# A minibinder for a fungal gamma-glutamylcyclotransferase

The target was a putative gamma-glutamylcyclotransferase from Agaricales.

Target sequence: MASAFFYGTLMHPKILLTVINNDGKHLRITPAILLNYTRHRVKRCEYPGIVPFERGRKLFDRELDQDERSVRGTLVTGLTEGDLDYLDQFEGSEYNRVRVDVHPLGELLDISNHSIEDDSTYLPPVPPPIRNPDDLSRPVQADTYVYIDSFNLEPKLWSFEDFVRHNAWRWHGKEAGRNPDIAEIDRRKAQSAQNGSASPSPLV

Starting binder: SNLTPAENSEAIHALMLRGLKLMQLEDFDIAEGERLAAQLKGKTSADPKYARDLREFIEGLEAHIREKAAQ

This is the structural model for those sequences.
Amino acid sequence: MASAFFYGTLMHPKILLTVINNDGKHLRITPAILLNYTRHRVKRCEYPGIVPFERGRKLFDRELDQDERSVRGTLVTGLTEGDLDYLDQFEGSEYNRVRVDVHPLGELLDISNHSIEDDSTYLPPVPPPIRNPDDLSRPVQADTYVYIDSFNLEPKLWSFEDFVRHNAWRWHGKEAGRNPDIAEIDRRKAQSAQNGSASPSPLV
Amino acid sequence: SNLTPAENSEAIHALMLRGLKLMQLEDFDIAEGERLAAQLKGKTSADPKYARDLREFIEGLEAHIREKAAQ
Repeated sequence: MASAFFYGTLMHPKILLTVINNDGKHLRITPAILLNYTRHRVKRCEYPGIVPFERGRKLFDRELDQDERSVRGTLVTGLTEGDLDYLDQFEGSEYNRVRVDVHPLGELLDISNHSIEDDSTYLPPVPPPIRNPDDLSRPVQADTYVYIDSFNLEPKLWSFEDFVRHNAWRWHGKEAGRNPDIAEIDRRKAQSAQNGSASPSPLV
Repeated sequence: SNLTPAENSEAIHALMLRGLKLMQLEDFDIAEGERLAAQLKGKTSADPKYARDLREFIEGLEAHIREKAAQ
């Protein structure tokens, strides 16, 4: 049994279960934070990649604060070797699977008990800014997918809010197409685009 | 198709993964998305849970196609 940290499209439990091709009754999930990594959009793609902060900081001509050098995602426990094989095949050769320490933000809950229709209960909330990393929970070891070629990453941070808006609702069945929260997010994004560019939510 | 139930399920899974990867591209190929949706609509499963998951995936792919076509 293994644990993994997801920071893109696979944070969505229904997408994760589609990729690993099972019902996920053996899996538990909670929101989590990975410190000292930066998350970037992959060039010409909607999905993100992460790299260690020492590599990611070279893409910027400014200092990054604690939140910008931290990645919010999900911790999933109970993964089998077969689950990892599907994940490795899906992520492909752009990423290496590596061992990292992540900080859980809540209790581990059964992933199969989260209904896609109630997306507010299984999607990670936007936690408050990290003021002091020492206040985080004890770290837990997990595998994650680190992007190999830093030159193929955009020199800007990937927007988690855009991911939640554009990807989480696509697989909620009939109610997903009528979700008023997604319509409100789209209206606010259109207003923000008048004041500057915003990256679309990535899929991965 | 003369696929076994396991082979049919794997064929559906492969199409779903192609659809997920296609939707991850900045320049989403609408025509390819439409072809994948049509192929998935031609598939069936005797497993009620898997059949529901397939239907929901097709609905999500078609919603993505409509959104991209409106741009």

All structures and binding outcomes described here were computed, and none was measured in an assay.

## The end of helix 1 and the face of helix 3

Gln24→Gly gave far weaker computed binding than the starting binder, which served as the reference, or best design so far. Binder Gln24 had packed against target Tyr47 and Val204 while forming a backbone-to-backbone hydrogen bond with target Glu46. The variant had no reliable pose, perhaps because glycine gave up that packing and loosened the end of helix 1.

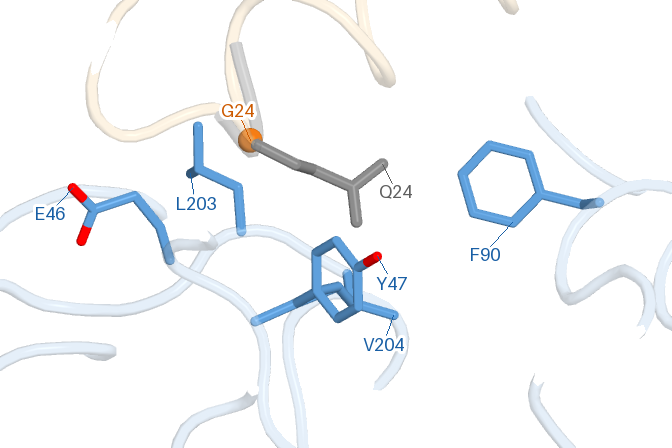
Gln24→Gly, overlaid on the earlier pose near target Glu46, Tyr47 and Val204, with the old side chain gray, the new orange and target residues blue. Each close-up shows one of several predicted models, with close polar atoms joined by dashes; only those that persist from model to model count as bonds in the text.

With Glu56→His/Glu59→Trp, predicted binding deteriorated sharply. On binder helix 3, Glu56 had formed a salt bridge with target Lys14, while Glu59 had only grazed target Gly173 and Lys174. The variant could not be placed with confidence. Losing the charge pair was a plausible cause, though the bulky tryptophan may have contributed.

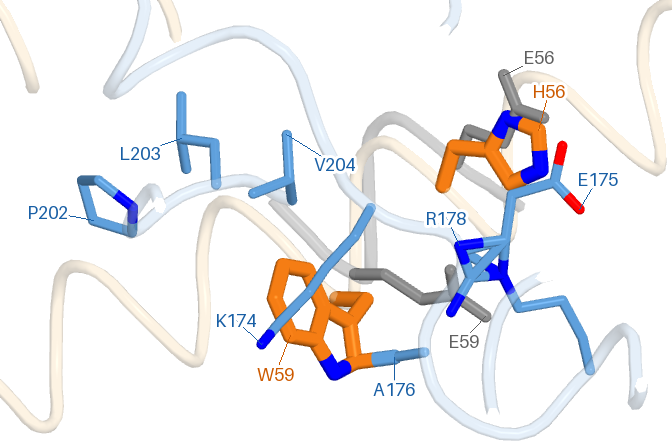
Glu56→His/Glu59→Trp, with target Lys174, Glu175, Ala176 and Arg178.

When Phe57→Leu was applied, binding was expected to weaken greatly. Binder Phe57 had only brushed target Trp171, and leucine made no lasting contact. So small a change in contacts did not explain so large a loss.

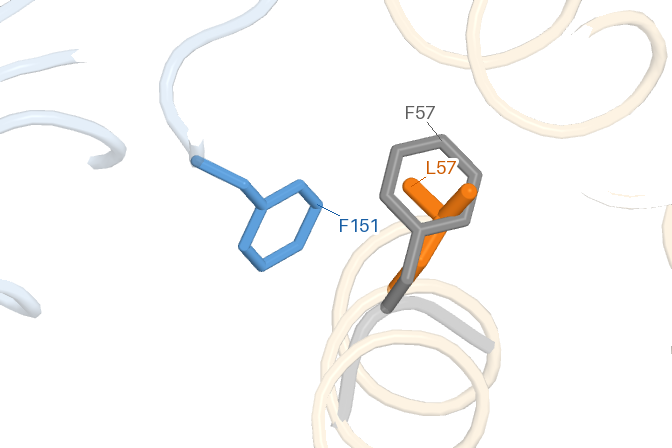
Phe57→Leu, with the old binder laid onto the new pose and target Phe151 drawn.

The variant Phe57→Tyr/Gly60→Trp was predicted to destabilize binding. Both original residues had been marginal to the interface, whereas the tyrosine packed against target Trp171 and the tryptophan against target Ile15 and Trp171. The pose shifted, suggesting that the larger rings gained their contacts at the expense of the overall fit.

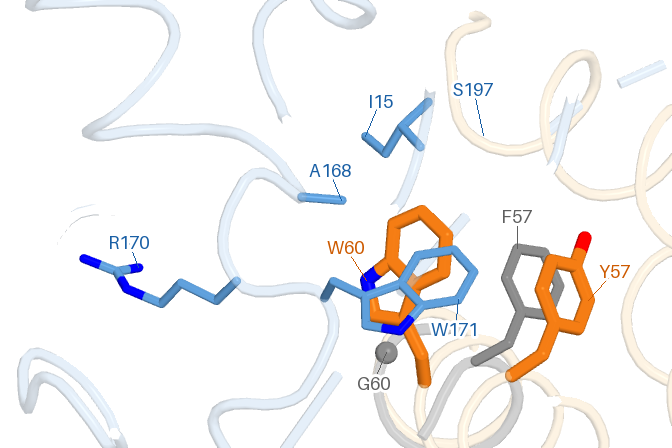
Phe57→Tyr/Gly60→Trp, with target Ile15, Arg170 and Trp171.

## Helix 1 and its flanking contacts

For Leu17→Val/Gln24→Gly, computed binding was much weaker. Binder Leu17 had rested on the hydrophobic side chains of target Val19 and Phe90, and Gln24 on target Tyr47 and Val204. With both shortened, no dependable pose emerged. The glycine swap had done similar harm alone, so the valine's share was unclear.

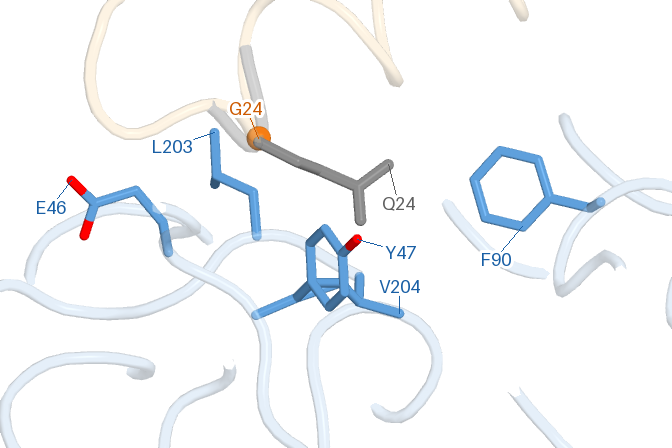
Gln24→Gly from this variant, overlaid on the earlier pose near target Glu46, Tyr47 and Phe90.

With Glu10→Trp/Leu17→Val, modelled binding fell far below that of the reference. Binder Glu10 had lain at the fringe of target Asn21 and Tyr86, and the variant's placement was uncertain. Tryptophan may have crowded that edge, or valine may have been too short to span target Val19 and Phe90.

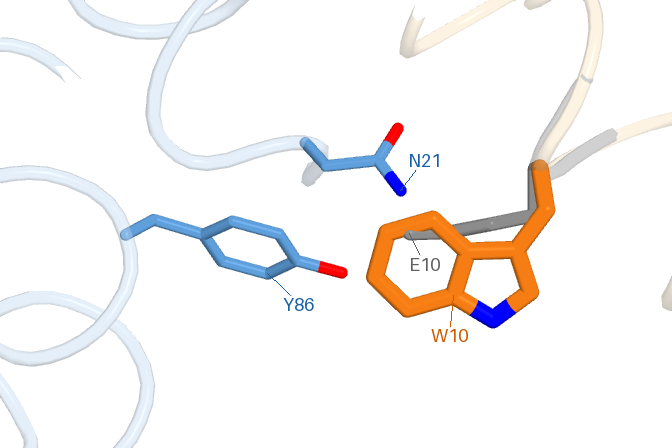
Glu10→Trp, overlaid on the earlier pose beside target Asn21 and Tyr86.

When Gln24→Gly/Glu67→Phe was applied, binding was expected to stay about the same, and the reference was retained. Binder Gly24 kept the backbone hydrogen bond to target Glu46, which needs no side chain. Binder position 67 exchanged its packing and salt bridge with target Arg170 for packing against target His166. In the shifted pose, binder Lys68 gained a salt bridge with target Glu46, which may have helped offset the missing glutamine.

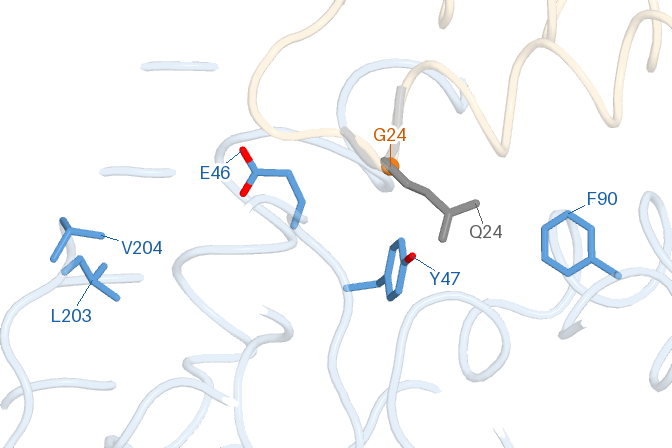
Gln24→Gly, with target Glu46, Tyr47, Phe90 and Val204.

The variant Leu20→Tyr/Gln24→His was predicted to be strongly destabilizing for binding. Binder Leu20 had sat among target Ile15, Phe90 and Trp171, a nonpolar cluster well suited to leucine. No convincing pose remained. Tyrosine may have been too large or polar there, but the replacement of Gln24 could also have been responsible.

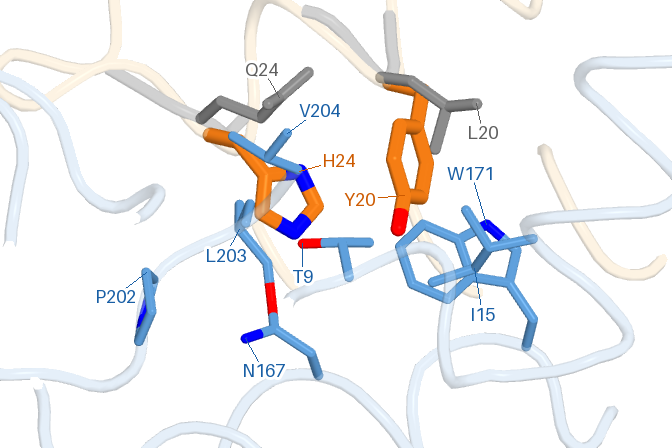
Leu20→Tyr/Gln24→His, overlaid on the earlier pose near target Thr9, Ile15 and Trp171.

His13→Leu gave much weaker computed binding. Binder His13 had hydrogen-bonded to the backbone of target Thr18 and Val19 and packed against target Asn21 and Tyr86. Leucine kept only the Asn21 contact, and the pose moved. Its hydrocarbon side chain cannot form hydrogen bonds, so this single swap suggested that histidine's polar ring helped anchor helix 1.

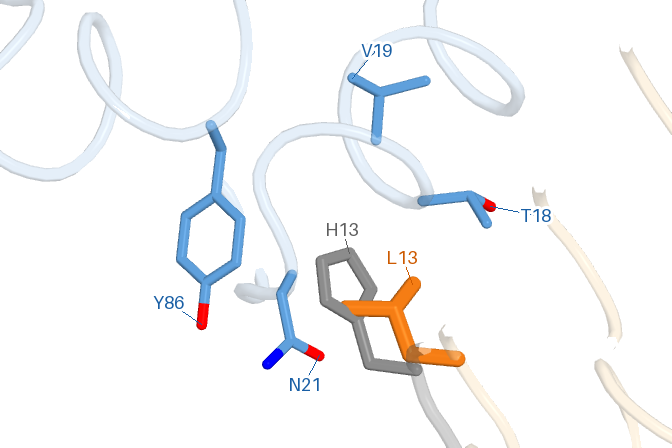
His13→Leu, with target Thr18, Val19, Asn21 and Tyr86.

## The hydrophobic face and the adjoining loop

With Gln24→Val/Glu26→Tyr, predicted binding deteriorated. The backbone hydrogen bonds to target Glu46 and Arg44 survived a shift in pose, with the valine lying against target Tyr47 and Trp169 and the tyrosine against target Arg44 and Cys45. The salt bridge from binder Glu26 to target Arg41 was lost, however, and the new packing apparently did not compensate.

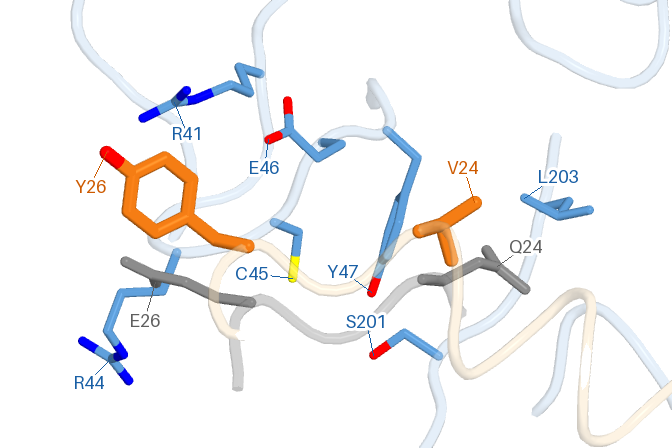
Gln24→Val/Glu26→Tyr, with target Arg41, Arg44, Cys45, Glu46 and Tyr47.

When Leu17→Ile/Lys49→Gln was applied, binding was expected to strengthen, and this variant became the reference. Binder Ile17 covered target Val19 and Phe90 as leucine had, while binder position 49 lost a glancing contact with target Asp23. Isoleucine's different branching may have fitted the patch better, but the contacts did not explain the gain or single out either swap.

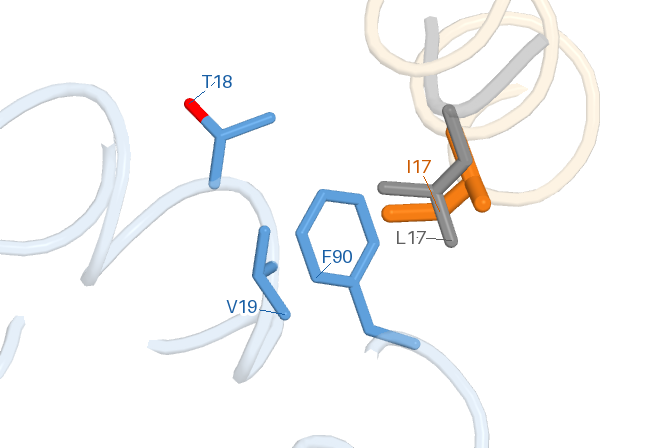
Leu17→Ile, with target Thr18, Val19 and Phe90.

The variant Leu20→Phe/Leu25→Ala was predicted to destabilize binding severely. In the new reference, binder Leu20 packed against target Ile15, Thr18 and Phe90, and binder Leu25 skimmed target Arg44, Cys45 and Glu46. The variant lacked a trustworthy pose. As with tyrosine, a ring at position 20 may have fitted poorly, although neither aromatic was tested alone.

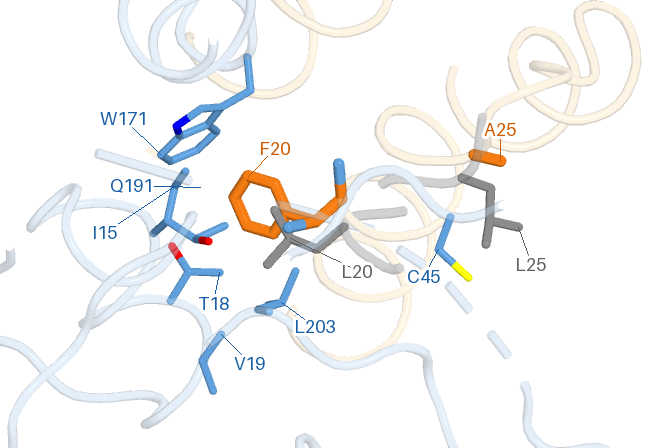
Leu20→Phe/Leu25→Ala, with target Ile15, Thr18, Cys45 and Trp171.

For Ile17→Val/Leu25→Phe, computed binding was weaker. Binder Val17 still reached target Phe90 but no longer Val19, while the new phenylalanine settled against target Cys45 in an altered pose. Valine is a carbon smaller than isoleucine and probably left the patch underfilled, though the larger loop residue may also have displaced the binder.

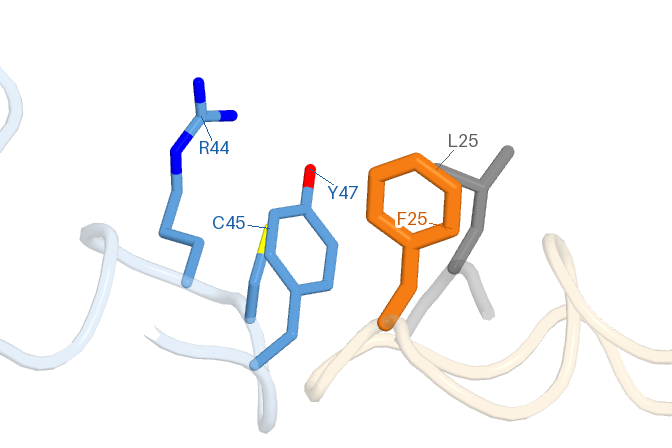
Leu25→Phe, with target Arg44, Cys45 and Tyr47.

With Gly19→Ala/Gln24→Gly, predicted binding improved, and both swaps were carried into the reference. Binder Gln24 had hydrogen-bonded to target Thr9 and packed against target Thr9, Tyr47 and Trp171. Glycine kept only the backbone bond to target Glu46, and the pose shifted. Binder position 19 had no persistent target contact before or after. Alanine favors helices more than glycine does, so it may have steadied helix 1, but neither swap was isolated in this background. The effect of Gly24 evidently depended on the surrounding sequence.

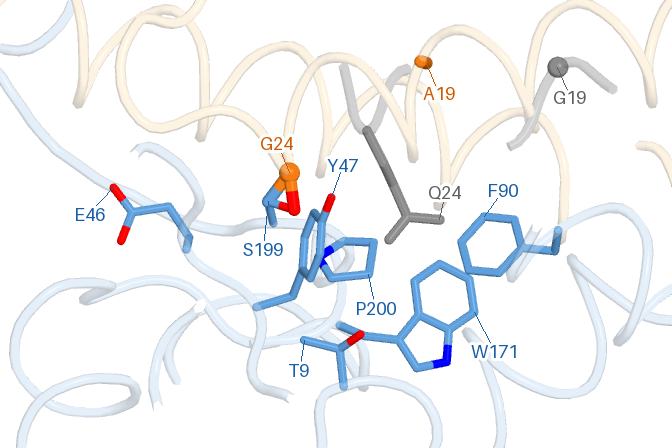
Gly19→Ala/Gln24→Gly, with target Thr9, Glu46, Tyr47 and Trp171.

## The polar rim

The variant Glu10→Gly/Lys68→Gln was predicted to be highly destabilizing for binding. In the reference, binder Glu10 now hydrogen-bonded to target Tyr86, and binder Lys68 formed a salt bridge with target Glu46. The swaps removed the first side chain and the second's charge, leaving no well-defined pose. Either loss could have mattered.

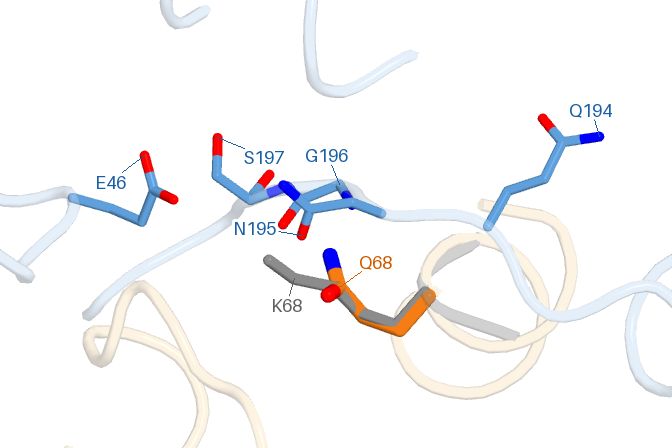
Lys68→Gln, overlaid on the earlier pose near target Glu46, Gln194 and Asn195.

Lys68→Tyr gave far weaker computed binding. In place of the salt bridge, tyrosine made only faint contact with target Glu46 and Arg170. As the pose moved, binder Leu20 gained packing against target Trp171, but binder Asp53 lost a salt bridge with target Lys14. The positive charge at position 68 thus appeared to help hold helix 3 in register.

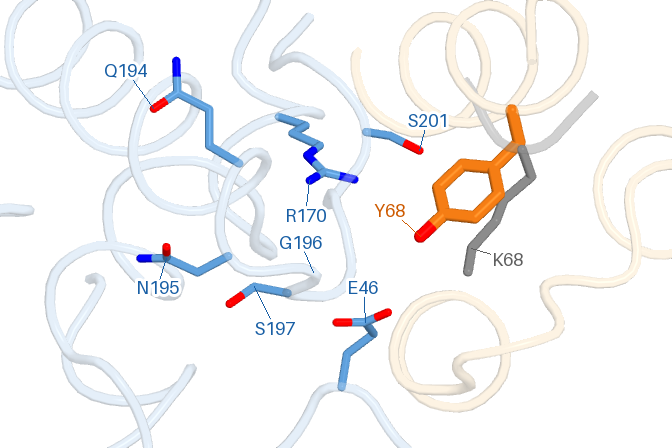
Lys68→Tyr, with target Glu46, Arg170 and Gln194.

When Ser9→Arg was applied, binding was expected to strengthen, and the swap joined the reference. Binder Ser9 had scarcely reached target Asn21, whereas arginine hydrogen-bonded to both its backbone and its side chain. The pose adjusted, and binder Glu10 also gained a hydrogen bond to that asparagine. Arginine's length and hydrogen-bond donors probably suited a polar loop that serine was too short to engage.

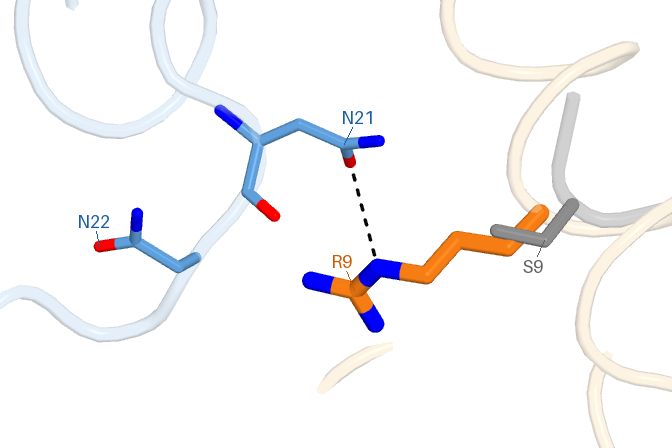
Ser9→Arg, with target Asn21 and Asn22.

With Leu25→Pro/Tyr50→Leu, predicted binding deteriorated. The proline, like the leucine before it, only skirted the target loop around Arg44, and binder position 50 lost a light contact with target Asn21. Binder Glu26 gained packing against target Arg41 and Cys45 but came close to the like charge of target Glu154, while binder Arg9 lost its bond to the backbone of target Asn21. These indirect effects may have outweighed the added packing.

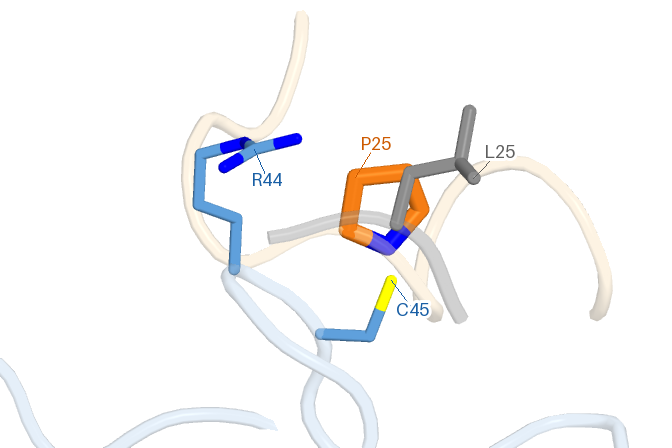
Leu25→Pro, with target Arg44 and Cys45.

## The interface as a whole

The best design overall was Ser9→Arg/Leu17→Ile/Gly19→Ala/Gln24→Gly/Lys49→Gln. It was predicted to bind far better than the starting binder, with a confidently modelled interface.

Final binder: SNLTPAENREAIHALMIRALKLMGLEDFDIAEGERLAAQLKGKTSADPQYARDLREFIEGLEAHIREKAAQ

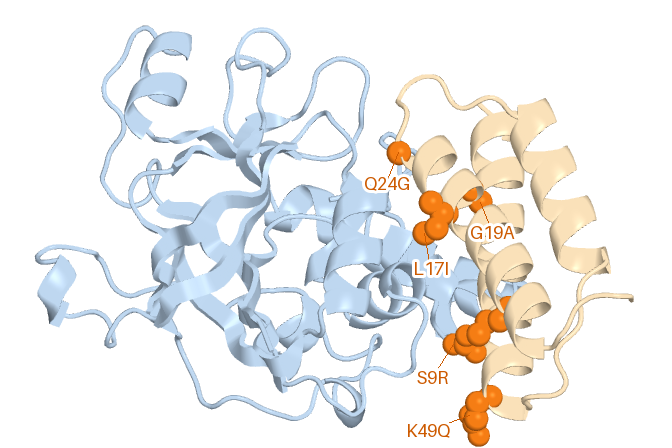
The final complex, with the target pale blue, the binder pale orange and the side chains that differ from the start as orange spheres.

The predictions favored a hydrophobic center on binder helix 1, with Met16 against target Thr18, Ile17 across target Val19 and Phe90, and Leu20 and Lys21 against target Phe90. Medium-sized aliphatic side chains suited positions 17 and 20. From helix 3, binder Phe57 added aromatic packing against target Thr18 and His172.

Around that center, they favored specific polar partners on the binder: histidine at 13 for the backbone of target Thr18 and Val19, arginine at 9 for target Asn21, and glutamate at 10 for target Asn21 and Tyr86. They also favored keeping binder Glu26, Glu56 and Lys68, whose charges complemented target Arg41, Lys14 and Glu46, respectively, although the last pair was not among the final design's main contacts. Binder positions 24 and 26 held target Glu46 and Arg44 through backbone hydrogen bonds. Glycine at 24 was part of an improvement only when introduced with Ala19, in a binder already carrying Ile17 and Gln49.

The clearest swaps to avoid, each tested alone, were leucine at 13 or 57, tyrosine at 68, and glycine at 24 in the otherwise unchanged starting binder. Paired swaps also cautioned against valine at 17, aromatic rings at 20, added bulk at 60 and removal of the rim's charges. Variants that gained packing while giving up a salt bridge or hydrogen bond were generally predicted to bind less well.